Biochemist: The target is the Transport-associated OB type 2 domain-containing protein from Vibrio.

Target sequence: MPSFPKTSHSWTVISPRLGLKVIDKSLLEAKQTGVPHDIWNDLFPNLTLETGEKITWSALSINNEEKSIVIEVTKSGRARVNHLPISSNLNIGDTIAFYFGDGLIKIFEWQ

Starting antibody Fv, numbered sequentially along each chain: VH: QITLKESGPTLVKPTQTLTLTCTFSGFSLNSYVIEISWIRQPPGKALEWLASINKRDIKYYNPSLKSRLTVTKDTSKNQVVLTMTNMDPVDTATYYCARTYGFTIDYWGQGTLVTVSS VL: DIQMTQSPSSLSTSVGDRVTITCRASQDIVFLLAWYQQKPGKAPKLLIYDASKLQSGVASRFSGSGSGTDFTFTISSLQPEDVATYFCQQYFYYPYTFGQGTKLEIK

Structure prediction before any mutation:
């Protein structure tokens, strides 16, 4: 069995499909986050994207508001999630939780 | 108004295949936040989740029953169909279809009692 | 599978009393838990989602709290129309599973 929690860059994977992300400038201002390759299958167990591929999913914000998001692997092989419904009321350095369903990411405050 | 209604046989014999249809209105399967789920409740017992299906035809099954369950949809008719093979008297239950929004079940059908008996 | 254990199995109390029902998950589900009300012969109704958030149109006397494995559902002042079975459900990991229910009656 994989051992959790598992830390990679600013992510901590608590269990399959559940990641904690330390809020950085890119997440707060650009509404995007990279997803390190070593935790990809932990968070997206049923999603495989080829280099250059994009897919549209949904996300629910902390306020339960739906937004369309884009998951991609760039030409350089970087995996990331774009257009995240992140509130500007959050602070850099705080931790936010992401639950990864199939086709849907739920975002919520971590306590 | 959001409604869901289960239809199908109320009596089946052991070993037969149960087919139930969920017809829903007031919404469509047009976003990943929405799924149709099937849940059953044996008389006097806990609810048991059976299956879910989303707009992209991604299907989730209770692993204990996966070999017996099939869920399909017809989005043009706002219908989802549950098929459960090899019915046994222990499968006697009220069967519900329900709407799942953001992983929680926010609307339930009225349910249909299915009795499995010789 | 994540087992959900409710306590108590049944409860009889008076109108106006505070009611507390607990739910324990066999593993950490963060707060991905809902509470439902089921009146006899009727389909369940969602009251609380994400452990503590009140569903739209639900009376404010209903509340929920907890995270991890231990969760509490509270009715601040019991009303006659609250006679029902209450149960929790986790949606952290498939299969989604339900507590066995707590039957609430009025003395």

Structural biologist: The structures and binding effects, however plausible, are computed rather than measured.

Biochemist: Is VH V33K favourable or unfavourable for binding?

Structural biologist: Strongly unfavourable, by prediction. VH V33, in CDR-H1, rests against target L60, E66 and L104. Lysine might seem a partner for that glutamate, but the mutant has no reliable binding pose. A long, charged side chain probably sits badly beside the leucines.

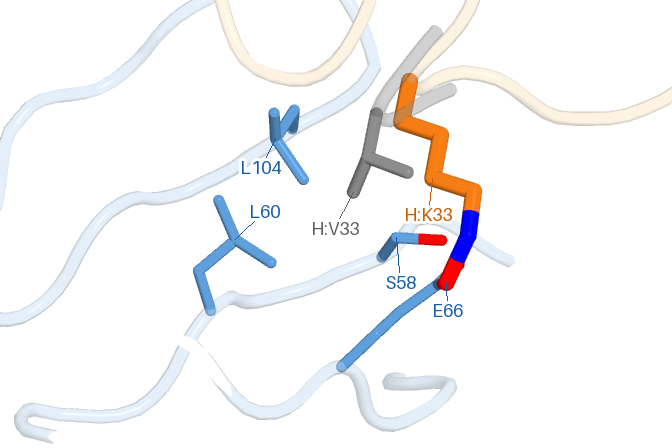
VH V33K, with the old side chain gray, the new one orange, and target S58, L60, E66 and L104 blue. The close-ups each come from a single predicted structure, whose polar contacts are dashed; the discussion ignores those that don't recur across predictions.

Biochemist: Is binding gained or reduced with VH V33Y + VH Y101N?

Structural biologist: Predicted binding is greatly reduced, and the Fv's placement becomes uncertain. VH Y101, in CDR-H3, only grazes target L60 and N64, so I suspect crowding by the new ring at VH 33, though the effects can't be separated.

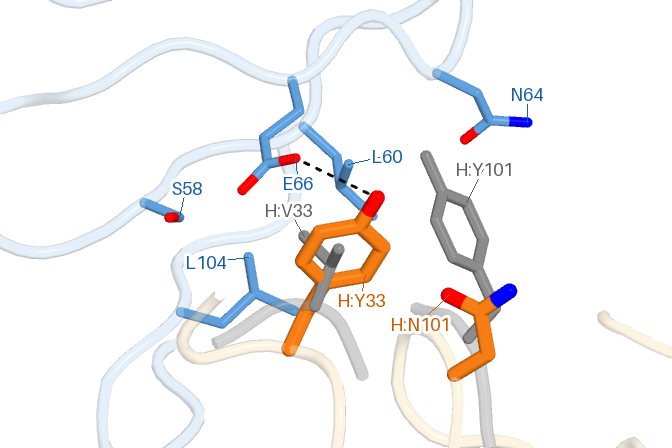
VH V33Y + VH Y101N with target S58, L60, N64, E66 and L104.

Biochemist: Would a VL L32Y + VL F92Y mutant lose grip on the target?

Structural biologist: Yes, its modelled grip loosens sharply. VL L32 in CDR-L1 touches target Y99 and K106. VL F92 in CDR-L3 lies against target S15, L18 and Y99, and its backbone hydrogen-bonds to that tyrosine. The mutant has no dependable pose; extra bulk or polarity at either site could be responsible.

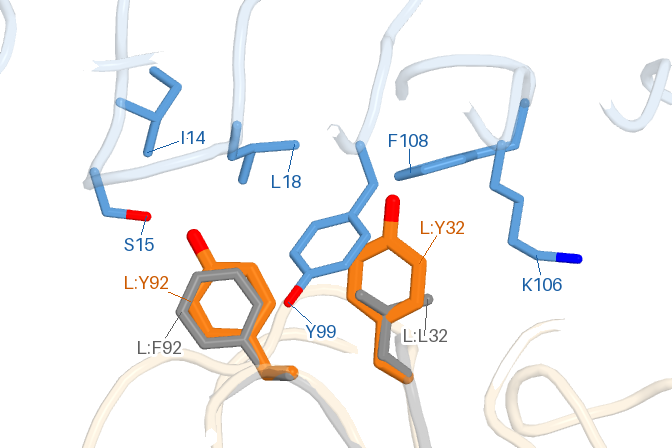
VL L32Y + VL F92Y laid onto the earlier pose, with target S15, L18, Y99 and K106.

Biochemist: I need a binder at least as good as the incumbent, still the starting design. Does VH F103L clear that bar?

Structural biologist: Yes, it's predicted to roughly match the incumbent, which stays. VH F103, in CDR-H3, nestles against target Y99, G101, L104 and K106. Leucine keeps only target Y99 and L104, suggesting that hydrophobic contact there matters more than aromaticity.

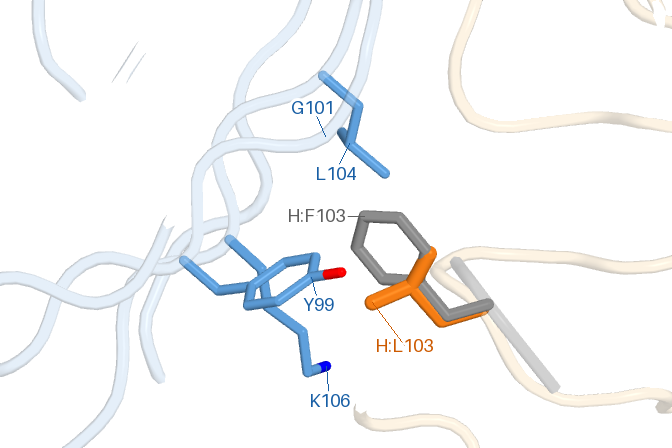
VH F103L with target Y99, G101, L104 and K106.

Biochemist: Is VH F103W + VL V30M likely to make the binder stickier?

Structural biologist: No, it's expected to be far less sticky. VL V30, in CDR-L1, meets target L18 and W110. Both substitutions enlarge side chains already in contact, and no convincing complex emerges. Either could overfill its site.

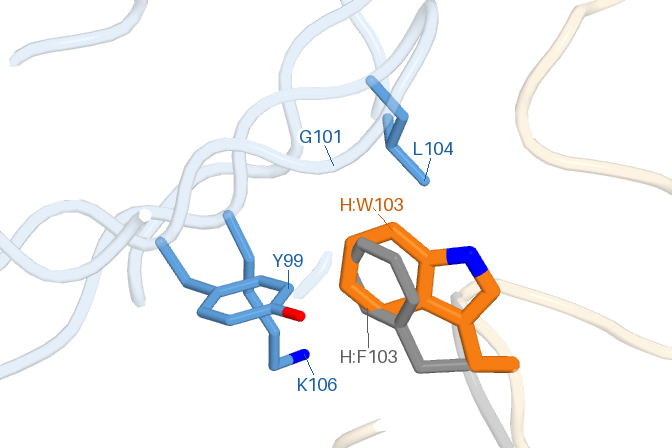
VH F103W with target Y99, G101, L104 and K106.

Biochemist: Does VH Y101L + VL D50N make it stickier?

Structural biologist: No, much less sticky in the model, with no settled pose. VL D50, in CDR-L2, forms a salt bridge with target K106, which neutral asparagine cannot preserve. That seems costlier than altering the glancing contacts of VH Y101, but neither substitution is isolated.

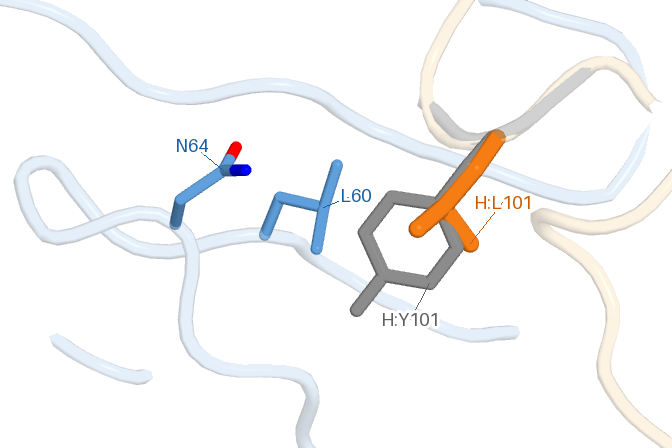
VH Y101L laid onto the earlier pose, with target L60 and N64.

Biochemist: Is VH F103V favourable or unfavourable?

Structural biologist: The prediction is strongly unfavourable, and the Fv can't be placed with confidence. Since leucine is tolerated, hydrophobicity alone seems insufficient. Shorter, beta-branched valine may fail to reach target Y99 and L104.

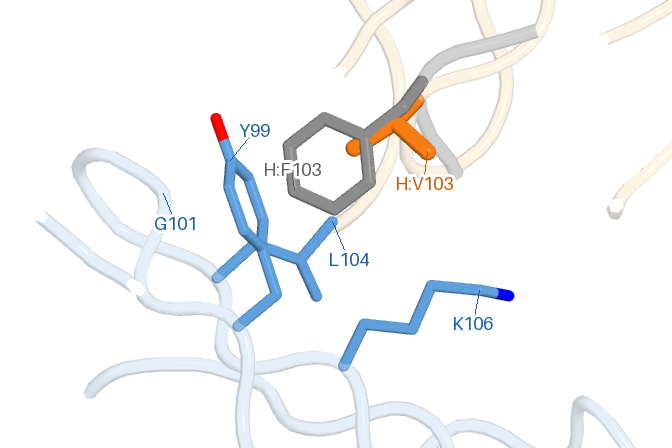
VH F103V laid onto the earlier pose, with target Y99, G101, L104 and K106.

Biochemist: Is binding gained or reduced with VH F103Y?

Structural biologist: Computed binding is reduced, and the pose is uncertain. Tyrosine only adds a hydroxyl to the ring lying against target Y99, G101, L104 and K106. That group may lack room or a hydrogen-bond partner.

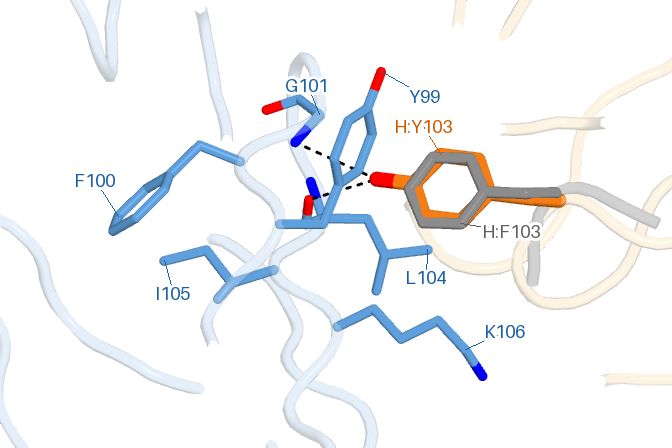
VH F103Y with target Y99, F100, G101, L104, I105 and K106.

Biochemist: Would the VH Y32D mutant lose grip?

Structural biologist: No, its predicted grip tightens, and it becomes the incumbent. The CDR-H1 tyrosine leans on target W57 and G103. Aspartate keeps the glycine contact and hydrogen-bonds to the backbone and side chain of target S58. In CDR-H2, VH N54 and VH R56 gain hydrogen bonds to the backbones of target D102 and T56 respectively, and the arginine also touches target G103. The smaller residue may let that loop approach.

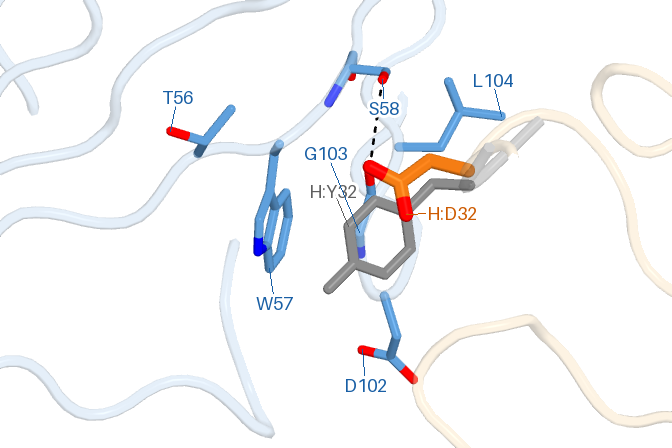
VH Y32D with target T56, W57, S58, D102 and G103.

Biochemist: Does adding VH V33H at least match this new incumbent?

Structural biologist: No, it's predicted to fall short. Histidine retains valine's contacts with target L60, E66 and L104 and hydrogen-bonds to the glutamate. However, VH S31 loses its hydrogen bond to target E66, and VL K53 loses its bond to the target I62 backbone. The larger ring seems to gain its bond at the expense of others.

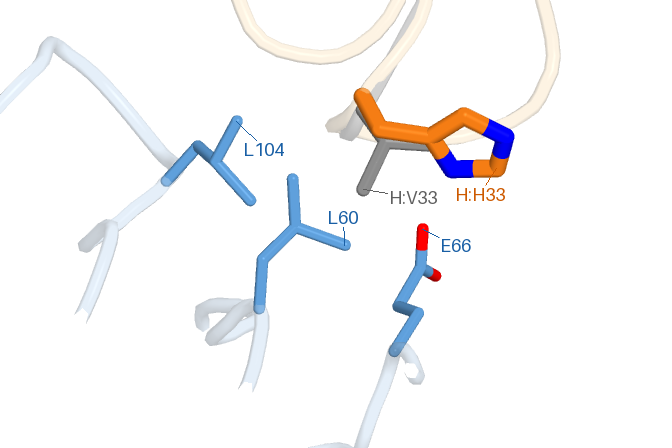
VH V33H with target L60, E66 and L104.

Biochemist: Is VH V33Q + VH N54D likely to make it stickier?

Structural biologist: No, it's predicted to be far less sticky, without a trustworthy pose. Glutamine brings polarity to valine's largely hydrophobic site. VH N54 hydrogen-bonds to the backbone of target D102, where aspartate could lose that bond and face a like charge. Either could explain the drop.

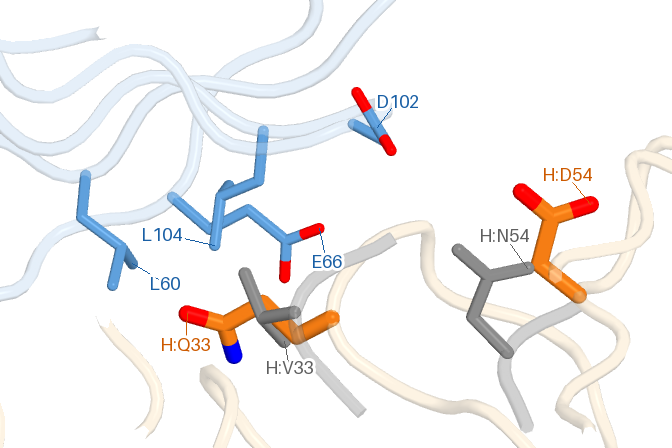
VH V33Q + VH N54D with target L60, E66, D102 and L104.

Biochemist: Does VL F92L make it stickier?

Structural biologist: Yes, stickier by prediction, so it joins VH Y32D in the incumbent. Leucine keeps the packing and backbone hydrogen bond with target Y99, while giving up target S15 and L18 in this model. VL Y93 now touches and hydrogen-bonds to target S15, and VL L32 reaches target F108. Removing bulk plausibly lets these neighbours settle in.

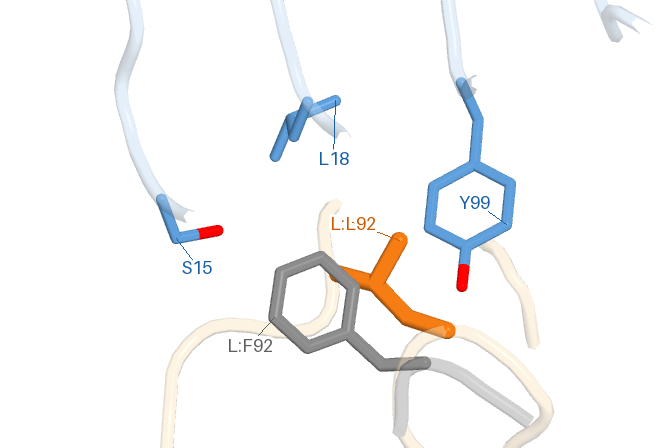
VL F92L with target S15, L18 and Y99.

Biochemist: Is VH Y101S favourable or unfavourable?

Structural biologist: Neither; it looks neutral in the model and isn't kept. Tyrosine rests on target L60 in the incumbent, whereas serine makes no lasting contact. VH V33 loses target L104, and VL K53 its bond to target I62. In exchange, VL V30 and VL F31 pick up target L18 and W110 respectively, and VL Y49 hydrogen-bonds to target N64. The changes appear to cancel.

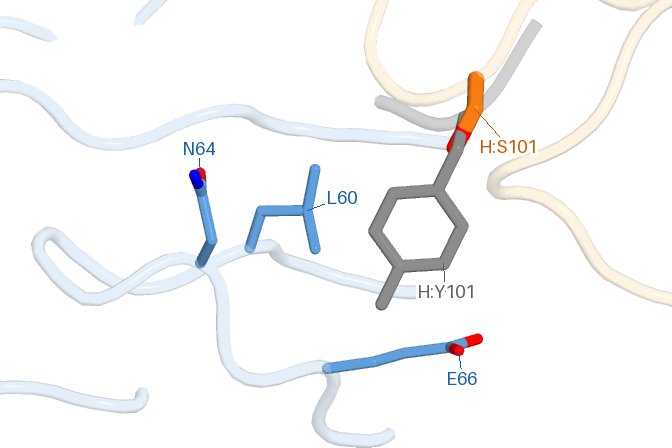
VH Y101S with target L60, N64 and E66.

Biochemist: Is binding gained or reduced with VH T100I + VH T104I?

Structural biologist: Gained, in the prediction, and both enter the incumbent. Neither CDR-H3 threonine steadily touches the target; afterwards VH I100 still doesn't, and VH I104 merely brushes target K106. The VH G102 backbone gains a hydrogen bond to that lysine and VL F31 reaches target W110, while the bonds from VL K53 to target I62 and VL Y93 to target S15 disappear. The isoleucines' own contacts don't explain the gain; one or both may reshape the loop.

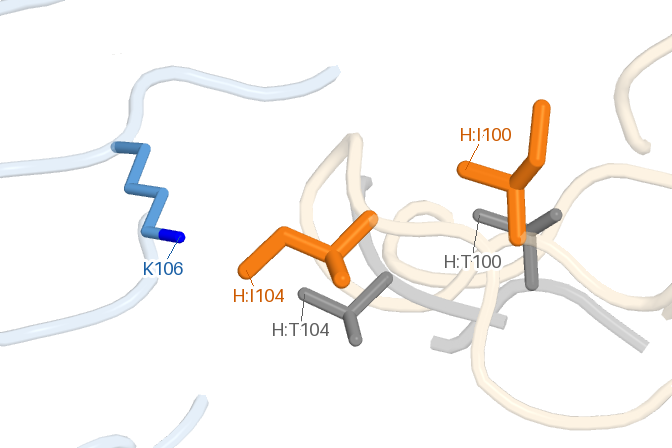
VH T100I + VH T104I with target K106.

Biochemist: Is VL Y93T at least as good as that incumbent?

Structural biologist: Yes, its predicted binding is about equal, so the incumbent stays. The CDR-L3 tyrosine lies against target S15, whereas threonine only skims target Y99, and VL L92 stops packing against that residue. The contacts don't show why these losses are tolerated.

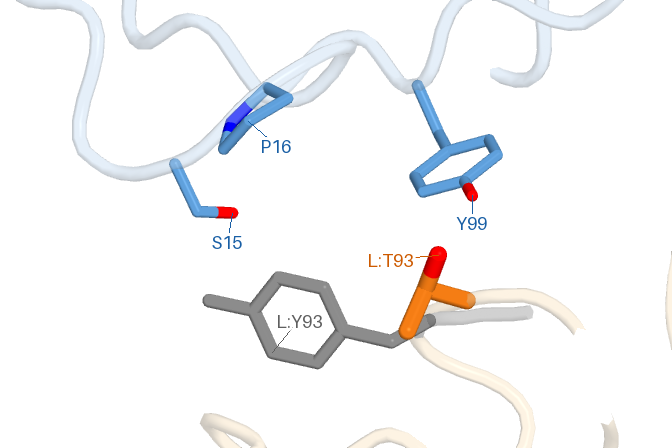
VL Y93T with target S15, P16 and Y99.

Biochemist: Which design is best overall?

Structural biologist: The one carrying VH Y32D + VH T100I + VH T104I + VL F92L. It has a confidently modelled interface and is predicted to bind far better than the start.

Final sequence: VH: QITLKESGPTLVKPTQTLTLTCTFSGFSLNSDVIEISWIRQPPGKALEWLASINKRDIKYYNPSLKSRLTVTKDTSKNQVVLTMTNMDPVDTATYYCARIYGFIIDYWGQGTLVTVSS VL: DIQMTQSPSSLSTSVGDRVTITCRASQDIVFLLAWYQQKPGKAPKLLIYDASKLQSGVASRFSGSGSGTDFTFTISSLQPEDVATYFCQQYLYYPYTFGQGTKLEIK

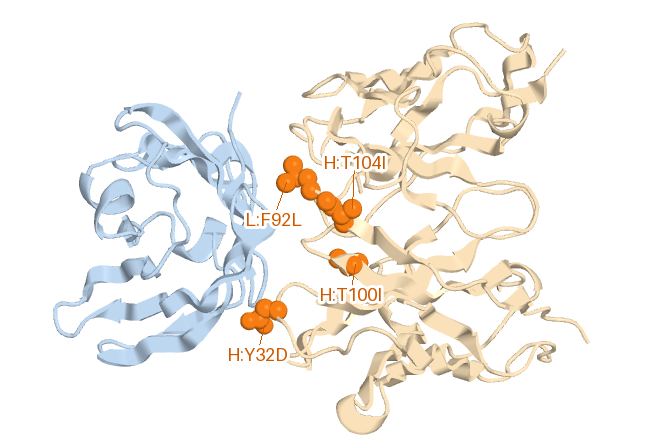
The final complex, target pale blue and binder pale orange, with side chains that differ from the start as orange spheres.

Biochemist: What does this target want from a binder?

Structural biologist: The predictions favour hydrophobic side chains of closely matched size. VH 103 wants phenylalanine or leucine against target Y99 and L104. VH 33 does best as a compact valine beside target L60, E66 and L104. At VL 92, leucine beats phenylalanine against target Y99, while VL V30, VL F31 and VL L32 cover target L18, F108 and W110.

Around these, they favour hydrogen bonds: aspartate at VH 32 to target S58, VH S31 to target E66, VH N54 and VH Y60 to target D102, VH R56 to the target T56 backbone, and the VH G102 backbone to target K106. Isoleucines at VH 100 and VH 104 are favoured as a pair, apparently indirectly. VH 101 tolerates serine, and VL 93 threonine.

They argue against larger polar or charged residues at VH 33, and valine or tyrosine at VH 103. Enlarging the VL contact residues, neutralising VL D50 or making VH 54 acidic looks risky too, though that evidence comes only from paired substitutions.